# Reading a minibinder interface against a VapC toxin

The target, a type II toxin-antitoxin system VapC family toxin from Bacteroidota: MCSCNVVPIDSETAKIYATIKNKLLKKGKPIPENDIWIAAVAIRYELPLVAFDKHFLEIENLQLEV

The starting design, an 87-residue minibinder: SEEEKFEKMAERMAKIAKRLLKKGNKLAIAIKDEDGDVGGIILFPKDKDVKMVDPKELGKGENVSEEKAEKVIEKMKEIAKKILEEL

A model of the two together, with the target as the first chain:
């Protein structure tokens, strides 16, 4: 086990996930489920996301760091 | 090799994260396996207060390989360690 705390996904994250997924489906630009969840968690905690996967460029309201 | 690609990516992520954390910013880091099928996220909501979301939690509703999940967890631990070494 690492020295950091493992946290579950909460209901606020699930709401954000649903919003992102619906917007992507309306655009006809689905992305992998794990990317949607990752983005939802980052938005939920109001954290800029460091990631190199181009899929994240499709997500509104996500602060993406390069 | 796959290990070399991971090490280069980890170095880049750690450099970015250290710079932002040293400025007092908060951030999150996305870690995925080579195929992109399994992923996790590391959270730095304040300096040195590290949290993680398990790859199995992020894979709800999908068939998540235990082997890939374990590898992603180990990658998350390695990257977190690299970041924290110089903070």
């Amino acid at each position: 086990m690492c020295s950091c705390n493992v946290v579950p996904i909460d209901s606020e994250t699930a709401k954000i996930y649903a919003t992102i997924k619906n917007k992507l489906l309306k655009k006809g630009k689905p992305i992998p489920e794990n990317d949607i969840w990752i983005a939802a968690v980052a938005i939920r905690y109001e954290l800029p996301l460091v990631a190199f996967d181009k899929h994240f460029l499709e997500i509104e309201n996500l602060q993406l760091e390069v | 090799s796959e290990e070399e690609k991971f090490e280069k990516m980890a170095e880049r992520m750690a450099k970015i994260a250290k710079r932002l954390l040293k400025k007092g910013n908060k951030l999150a880091i996305a870690i995925k396996d080579e195929d992109g099928d399994v992923g996790g996220i590391i959270l730095f909501p304040k300096d040195k207060d590290v949290k993680m979301v398990d790859p199995k939690e992020l894979g709800k509703g999908e068939n998540v390989s235990e082997e890939k999940a374990e590898k992603v967890i180990e990658k998350m631990k390695e990257i977190a360690k690299k970041i924290l070494e110089e903070l």

The site spans a target strand around Val50, a helical stretch from Glu33 to Tyr45, and nearby loops including Cys4 to Ile9. All structures and binding outcomes here come from computation, not measurement. Each mutant is compared with the parent, the best design so far, and every change is in the binder.

## A28V and K51Q

Strand residue Ala28 touches target Leu47 and pairs with the target's backbone, while Lys51, on the third strand, rests on target Val7. What do valine and glutamine do?

Prediction: Binding is reduced. Val28 adds target Ala42 and Leu49, and Gln51 keeps target Val7, but binder Ala30, Ile41 and Leu43 lose contacts. Valine may crowd its neighbours, though neither change is tested alone.

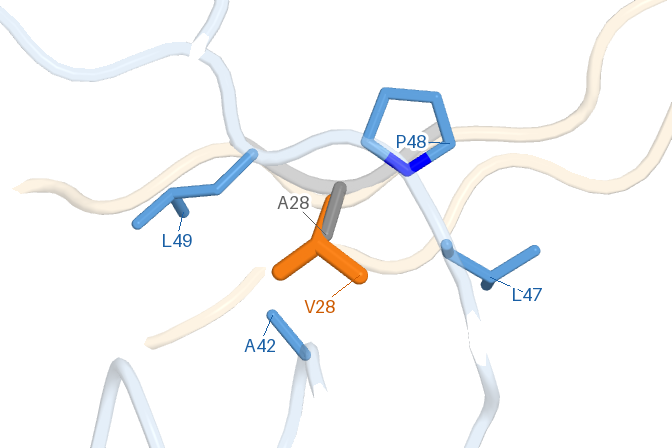
A28V near target Ala42, Leu47 and Leu49, with the old side chain gray, the new one orange and target residues blue. Each close-up shows one of several predicted models, with close polar atoms joined by dashes; only those that persist from model to model count as bonds in the text.

## L27V and K51S

Leu27, on the first strand, grazes target Leu47 and Pro48, and Lys51 lies against target Val7. What if both shrink?

Prediction: The modelled interaction gets stronger, and this mutant becomes the parent. Val27 stays peripheral, Ser51 touches target Asn5, and binder Lys32 gains a hydrogen bond to target Asn34. Some packing shifts elsewhere. The strands may settle better, but the credit belongs to the pair.

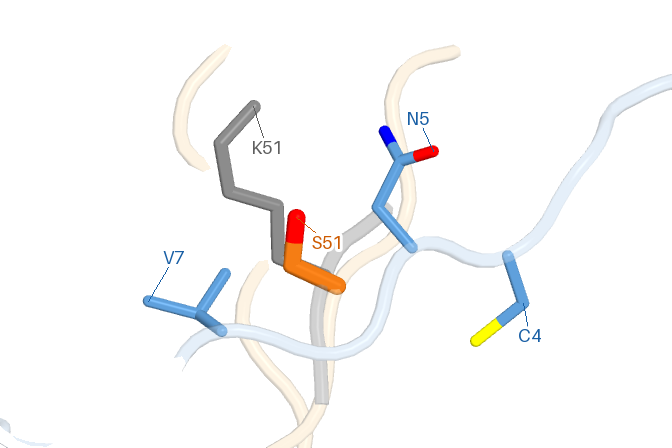
K51S beside target Cys4, Asn5 and Val7.

## I83V

Ile83, in the third helix, has no lasting contact with the target. Can removing a methyl group matter?

Prediction: Predicted binding is improved, so I83V joins L27V and K51S in the parent. Val83 also stays clear of the target, although binder Lys26 now reaches target Glu46. Any effect is presumably indirect.

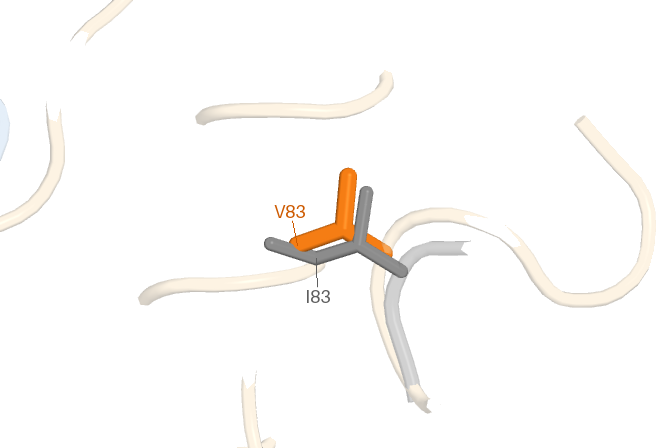
I83V, with no target residue close enough to draw.

## D49E and G59Y

Loop residue Asp49 brushes target Ser3 and Asn5, while Gly59, in the second helix, makes no steady contact. How do larger side chains fare?

Prediction: The modelled interaction gets weaker. Tyr59 packs against target Asn34 and hydrogen-bonds to it, but Glu49 loses its light contacts and binder Lys26 leaves target Glu46. Either change could be responsible.

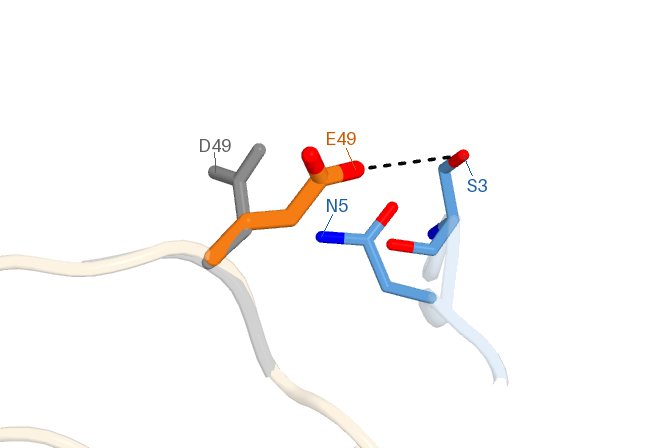
D49E near target Ser3 and Asn5.

## G59Y

Gly59 offers the target no side chain. What does tyrosine do with Asp49 left in place?

Prediction: Binding is reduced here too. Tyr59 touches target Asn34 without the hydrogen bond. The contacts do not explain the loss, though the ring may be awkward to accommodate.

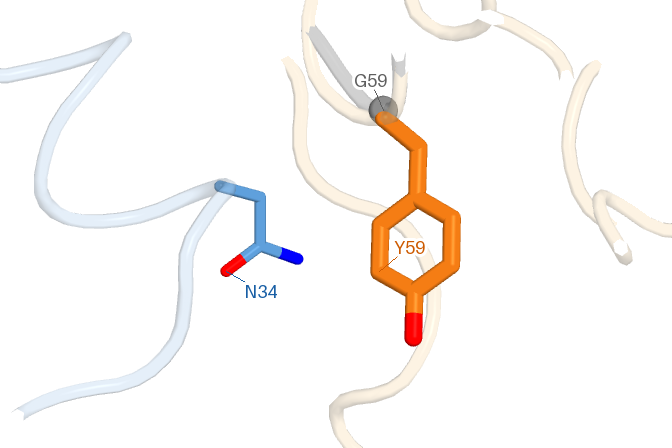
G59Y beside target Asn34.

## V50E and M52S

Binder Val50 and Met52, leading into the third strand, cover target Cys4 and form backbone hydrogen bonds with target Asn5 and, for Met52, Val7. Can polar residues serve here?

Prediction: The modelled interaction gets far weaker, and no reliable pose emerges. New contacts cannot be read, but removing nonpolar cover probably destabilizes this backbone pairing.

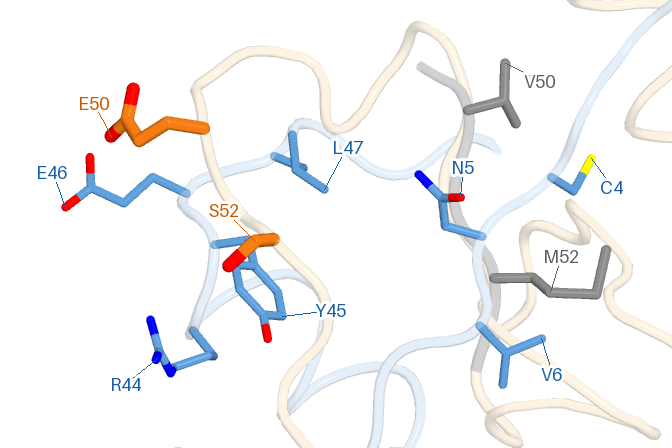
V50E and M52S laid onto the parent's pose, near target Cys4, Asn5, Val6 and Tyr45.

## L43I and G59Y

Leu43, on the second strand, meets target Val41, Tyr45 and Leu47, whereas Gly59 has no steady partner. What happens when isoleucine accompanies the tyrosine?

Prediction: Predicted binding is reduced. Ile43 retains only target Leu47, and Tyr59 again touches target Asn34. Leucine's shape seems to reach further across this patch, but G59Y is unfavorable alone, so the cost of L43I is uncertain.

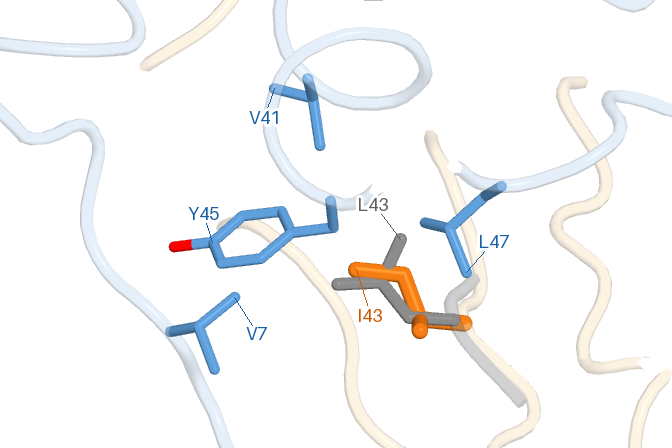
L43I among target Val41, Tyr45 and Leu47.

## K26R and K48G

Of these loop lysines, Lys26 lies along target Glu46 and Leu47, and Lys48 has no steady contact. What follows from arginine and glycine?

Prediction: Binding is essentially unchanged, and the parent stays. Arg26 keeps only target Leu47, Gly48 remains out of contact, and binder Leu43 loses target Val41. These loop positions appear tolerant.

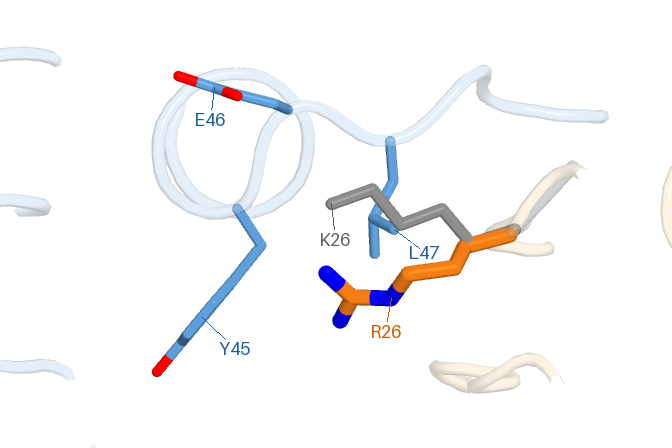
K26R near target Tyr45, Glu46 and Leu47.

## A30L

Ala30, on the first strand, touches target Ile38 and hydrogen-bonds to the backbone of target Val50. How does a larger hydrophobic residue fare?

Prediction: The modelled interaction gets much weaker. Leu30 adds target Ala51 and Phe56, but binder Lys32 loses its hydrogen bond to target Asn34. The likely reason is crowding, with leucine wedged where a methyl group fits.

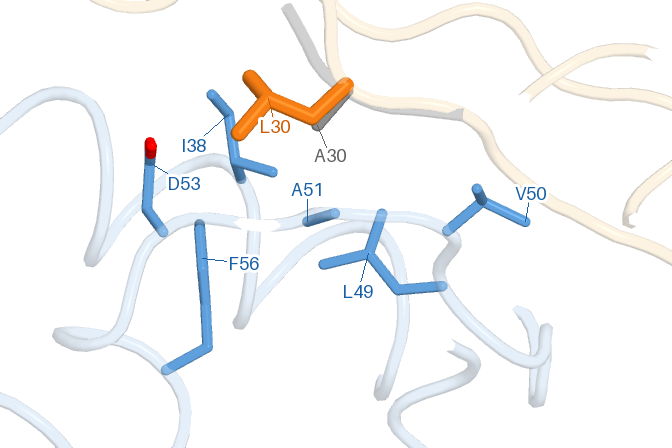
A30L among target Ile38, Val50, Ala51 and Phe56.

## R12H and I41T

Arg12, in the first helix, lies on target Phe52, and strand residue Ile41 meets target Val41. What do histidine and threonine bring?

Prediction: Predicted binding is greatly reduced. His12 keeps target Phe52, but Thr41 merely grazes target Ile38, and binder Lys26, Lys32 and Val53 lose contacts. A hydroxyl may suit this nonpolar surface poorly, though R12H could contribute.

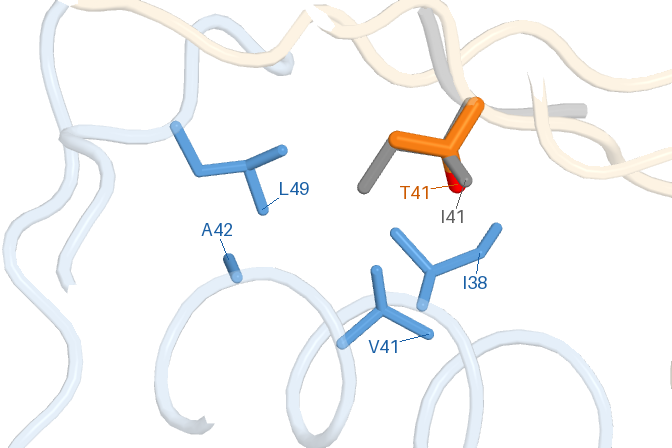
I41T facing target Ile38, Val41, Ala42 and Leu49.

## M13A and I16T

From the first helix, Met13 and Ile16 both cover target Val50 and Phe52, and Ile16 also reaches target Val66. What if both become smaller?

Prediction: The modelled interaction gets weaker. Ala13 retains only target Phe52, and Thr16 only target Val50. Together they probably leave this hydrophobic patch less well buried.

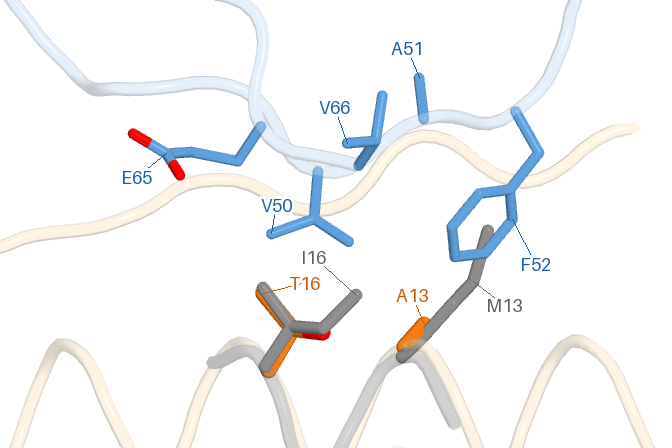
M13A and I16T near target Val50, Phe52 and Val66.

## A17S and E57D

Ala17, in the first helix, has no steady contact, while Glu57, in the second, leans on target Ile9. Do serine and aspartate make a difference?

Prediction: Binding is about unchanged, so neither is kept. Ser17 brushes target Val50, the shorter Asp57 hardly reaches target Ile9, and binder Lys26 loses target Glu46. These contacts seem to matter little.

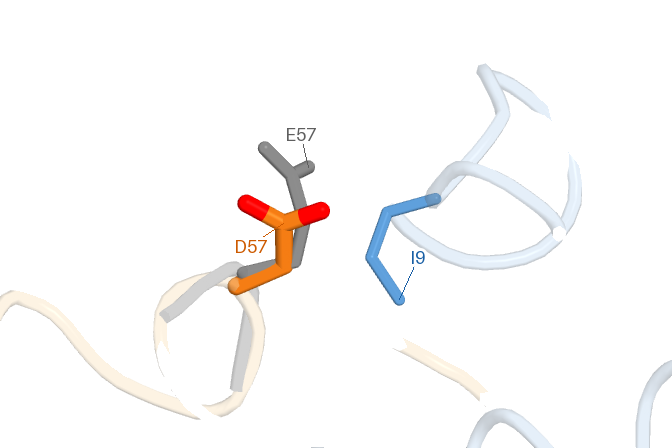
E57D beside target Ile9.

## L20M and A30K

Leu20, in the first helix, touches target Glu65, and Ala30 sits against target Ile38, near target Asp35 and Asp53. What do methionine and lysine do?

Prediction: Predicted binding is sharply reduced. Met20 adds target Pro48, and Lys30 forms salt bridges with both aspartates and touches target Ala51 and Phe56. Yet binder Lys32 loses its bond to target Asn34, as with A30L. Bulk at position 30 is again the suspect, although L20M is not tested separately.

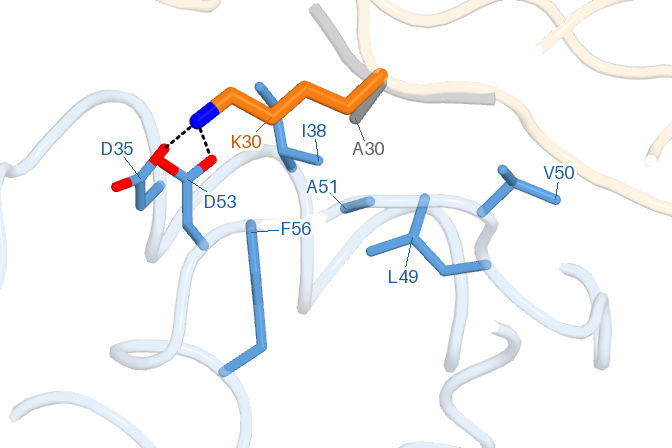
A30K among target Asp35, Ile38, Asp53 and Phe56.

## I42L

Ile42, on the second strand, makes no steady target contact. Does its isomer behave differently?

Prediction: The modelled interaction stays about the same, and the parent is retained. Leu42 remains away from the target while a few contacts shift elsewhere, suggesting that either shape fits.

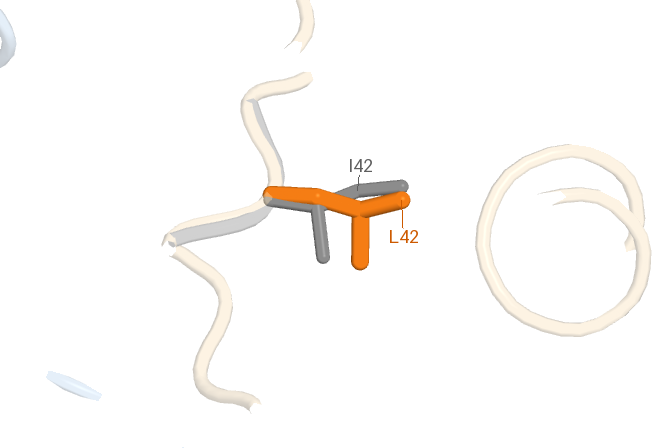
I42L, with no target residue near enough to show.

## R12L and A17P

Arg12 rests on target Phe52, while Ala17, further along the same helix, has no steady partner. What about leucine and proline?

Prediction: Binding is reduced. Pro17 touches target Val50, but binder Met9, Leu12 and Ile16 no longer hold target Phe52, and Met13 leaves target Val50. Proline lacks a backbone NH and may distort the helix, though R12L could share the blame.

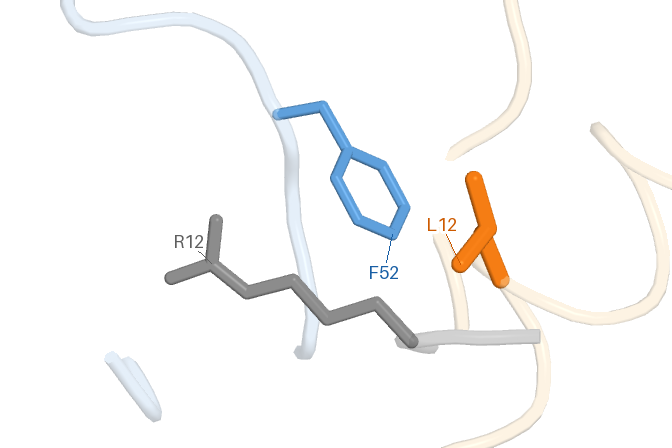
R12L beside target Phe52.

## V27Y and A30L

Val27 skims target Leu47, Pro48 and Val50, and Ala30, on the same strand, meets target Ile38. How does leucine fare with a tyrosine nearby?

Prediction: The modelled interaction gets far weaker. Tyr27 stays peripheral, and Leu30 again reaches target Ala51 and Phe56. Binder Arg19 gains a salt bridge to target Glu65, but binder Lys32 and Asp37 lose hydrogen bonds to target Asn34. A30L alone could account for the loss.

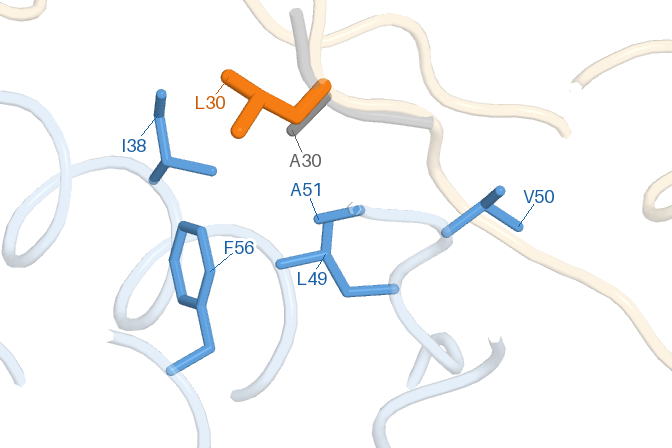
A30L near target Ile38, Ala51 and Phe56.

## What this target wants

The best design carries L27V, K51S and I83V, with a confidently modelled interface and improved predicted binding over the start: SEEEKFEKMAERMAKIAKRLLKKGNKVAIAIKDEDGDVGGIILFPKDKDVSMVDPKELGKGENVSEEKAEKVIEKMKEIAKKVLEEL

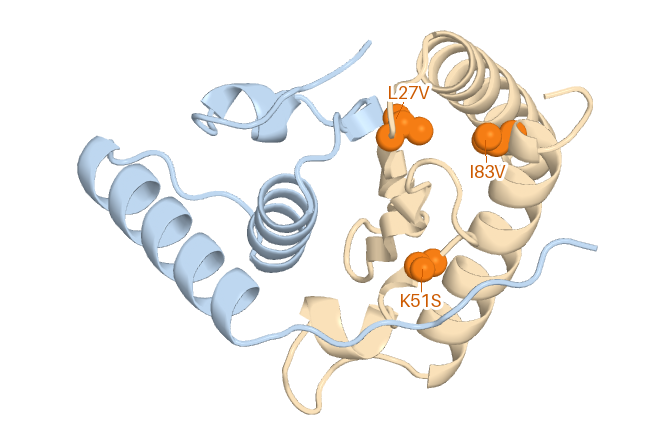
The whole final complex, with the target pale blue, the binder pale orange and the changed side chains as orange spheres.

The predictions favor backbone pairing in two places: binder Ala28 and Ala30 with target Pro48 and Val50, and binder Val50 and Met52 with target Asn5 and Val7. They favor small side chains at binder positions 28 and, most clearly, 30, and nonpolar ones at 50 and 52.

Hydrophobic packing appears to support this pairing, with binder Met13 and Ile16 over target Val50 and Phe52, and binder Ile41 and Leu43 against the target helix at Val41. Binder Lys32 supplies the polar complement, bonding to target Asn34, Asp35 and Asp53.

The predictions disfavor bulk at binder position 30 and tyrosine at 59, even though both add contacts. On evidence from paired changes, they also argue against proline in the first helix and small or polar replacements in the hydrophobic patches.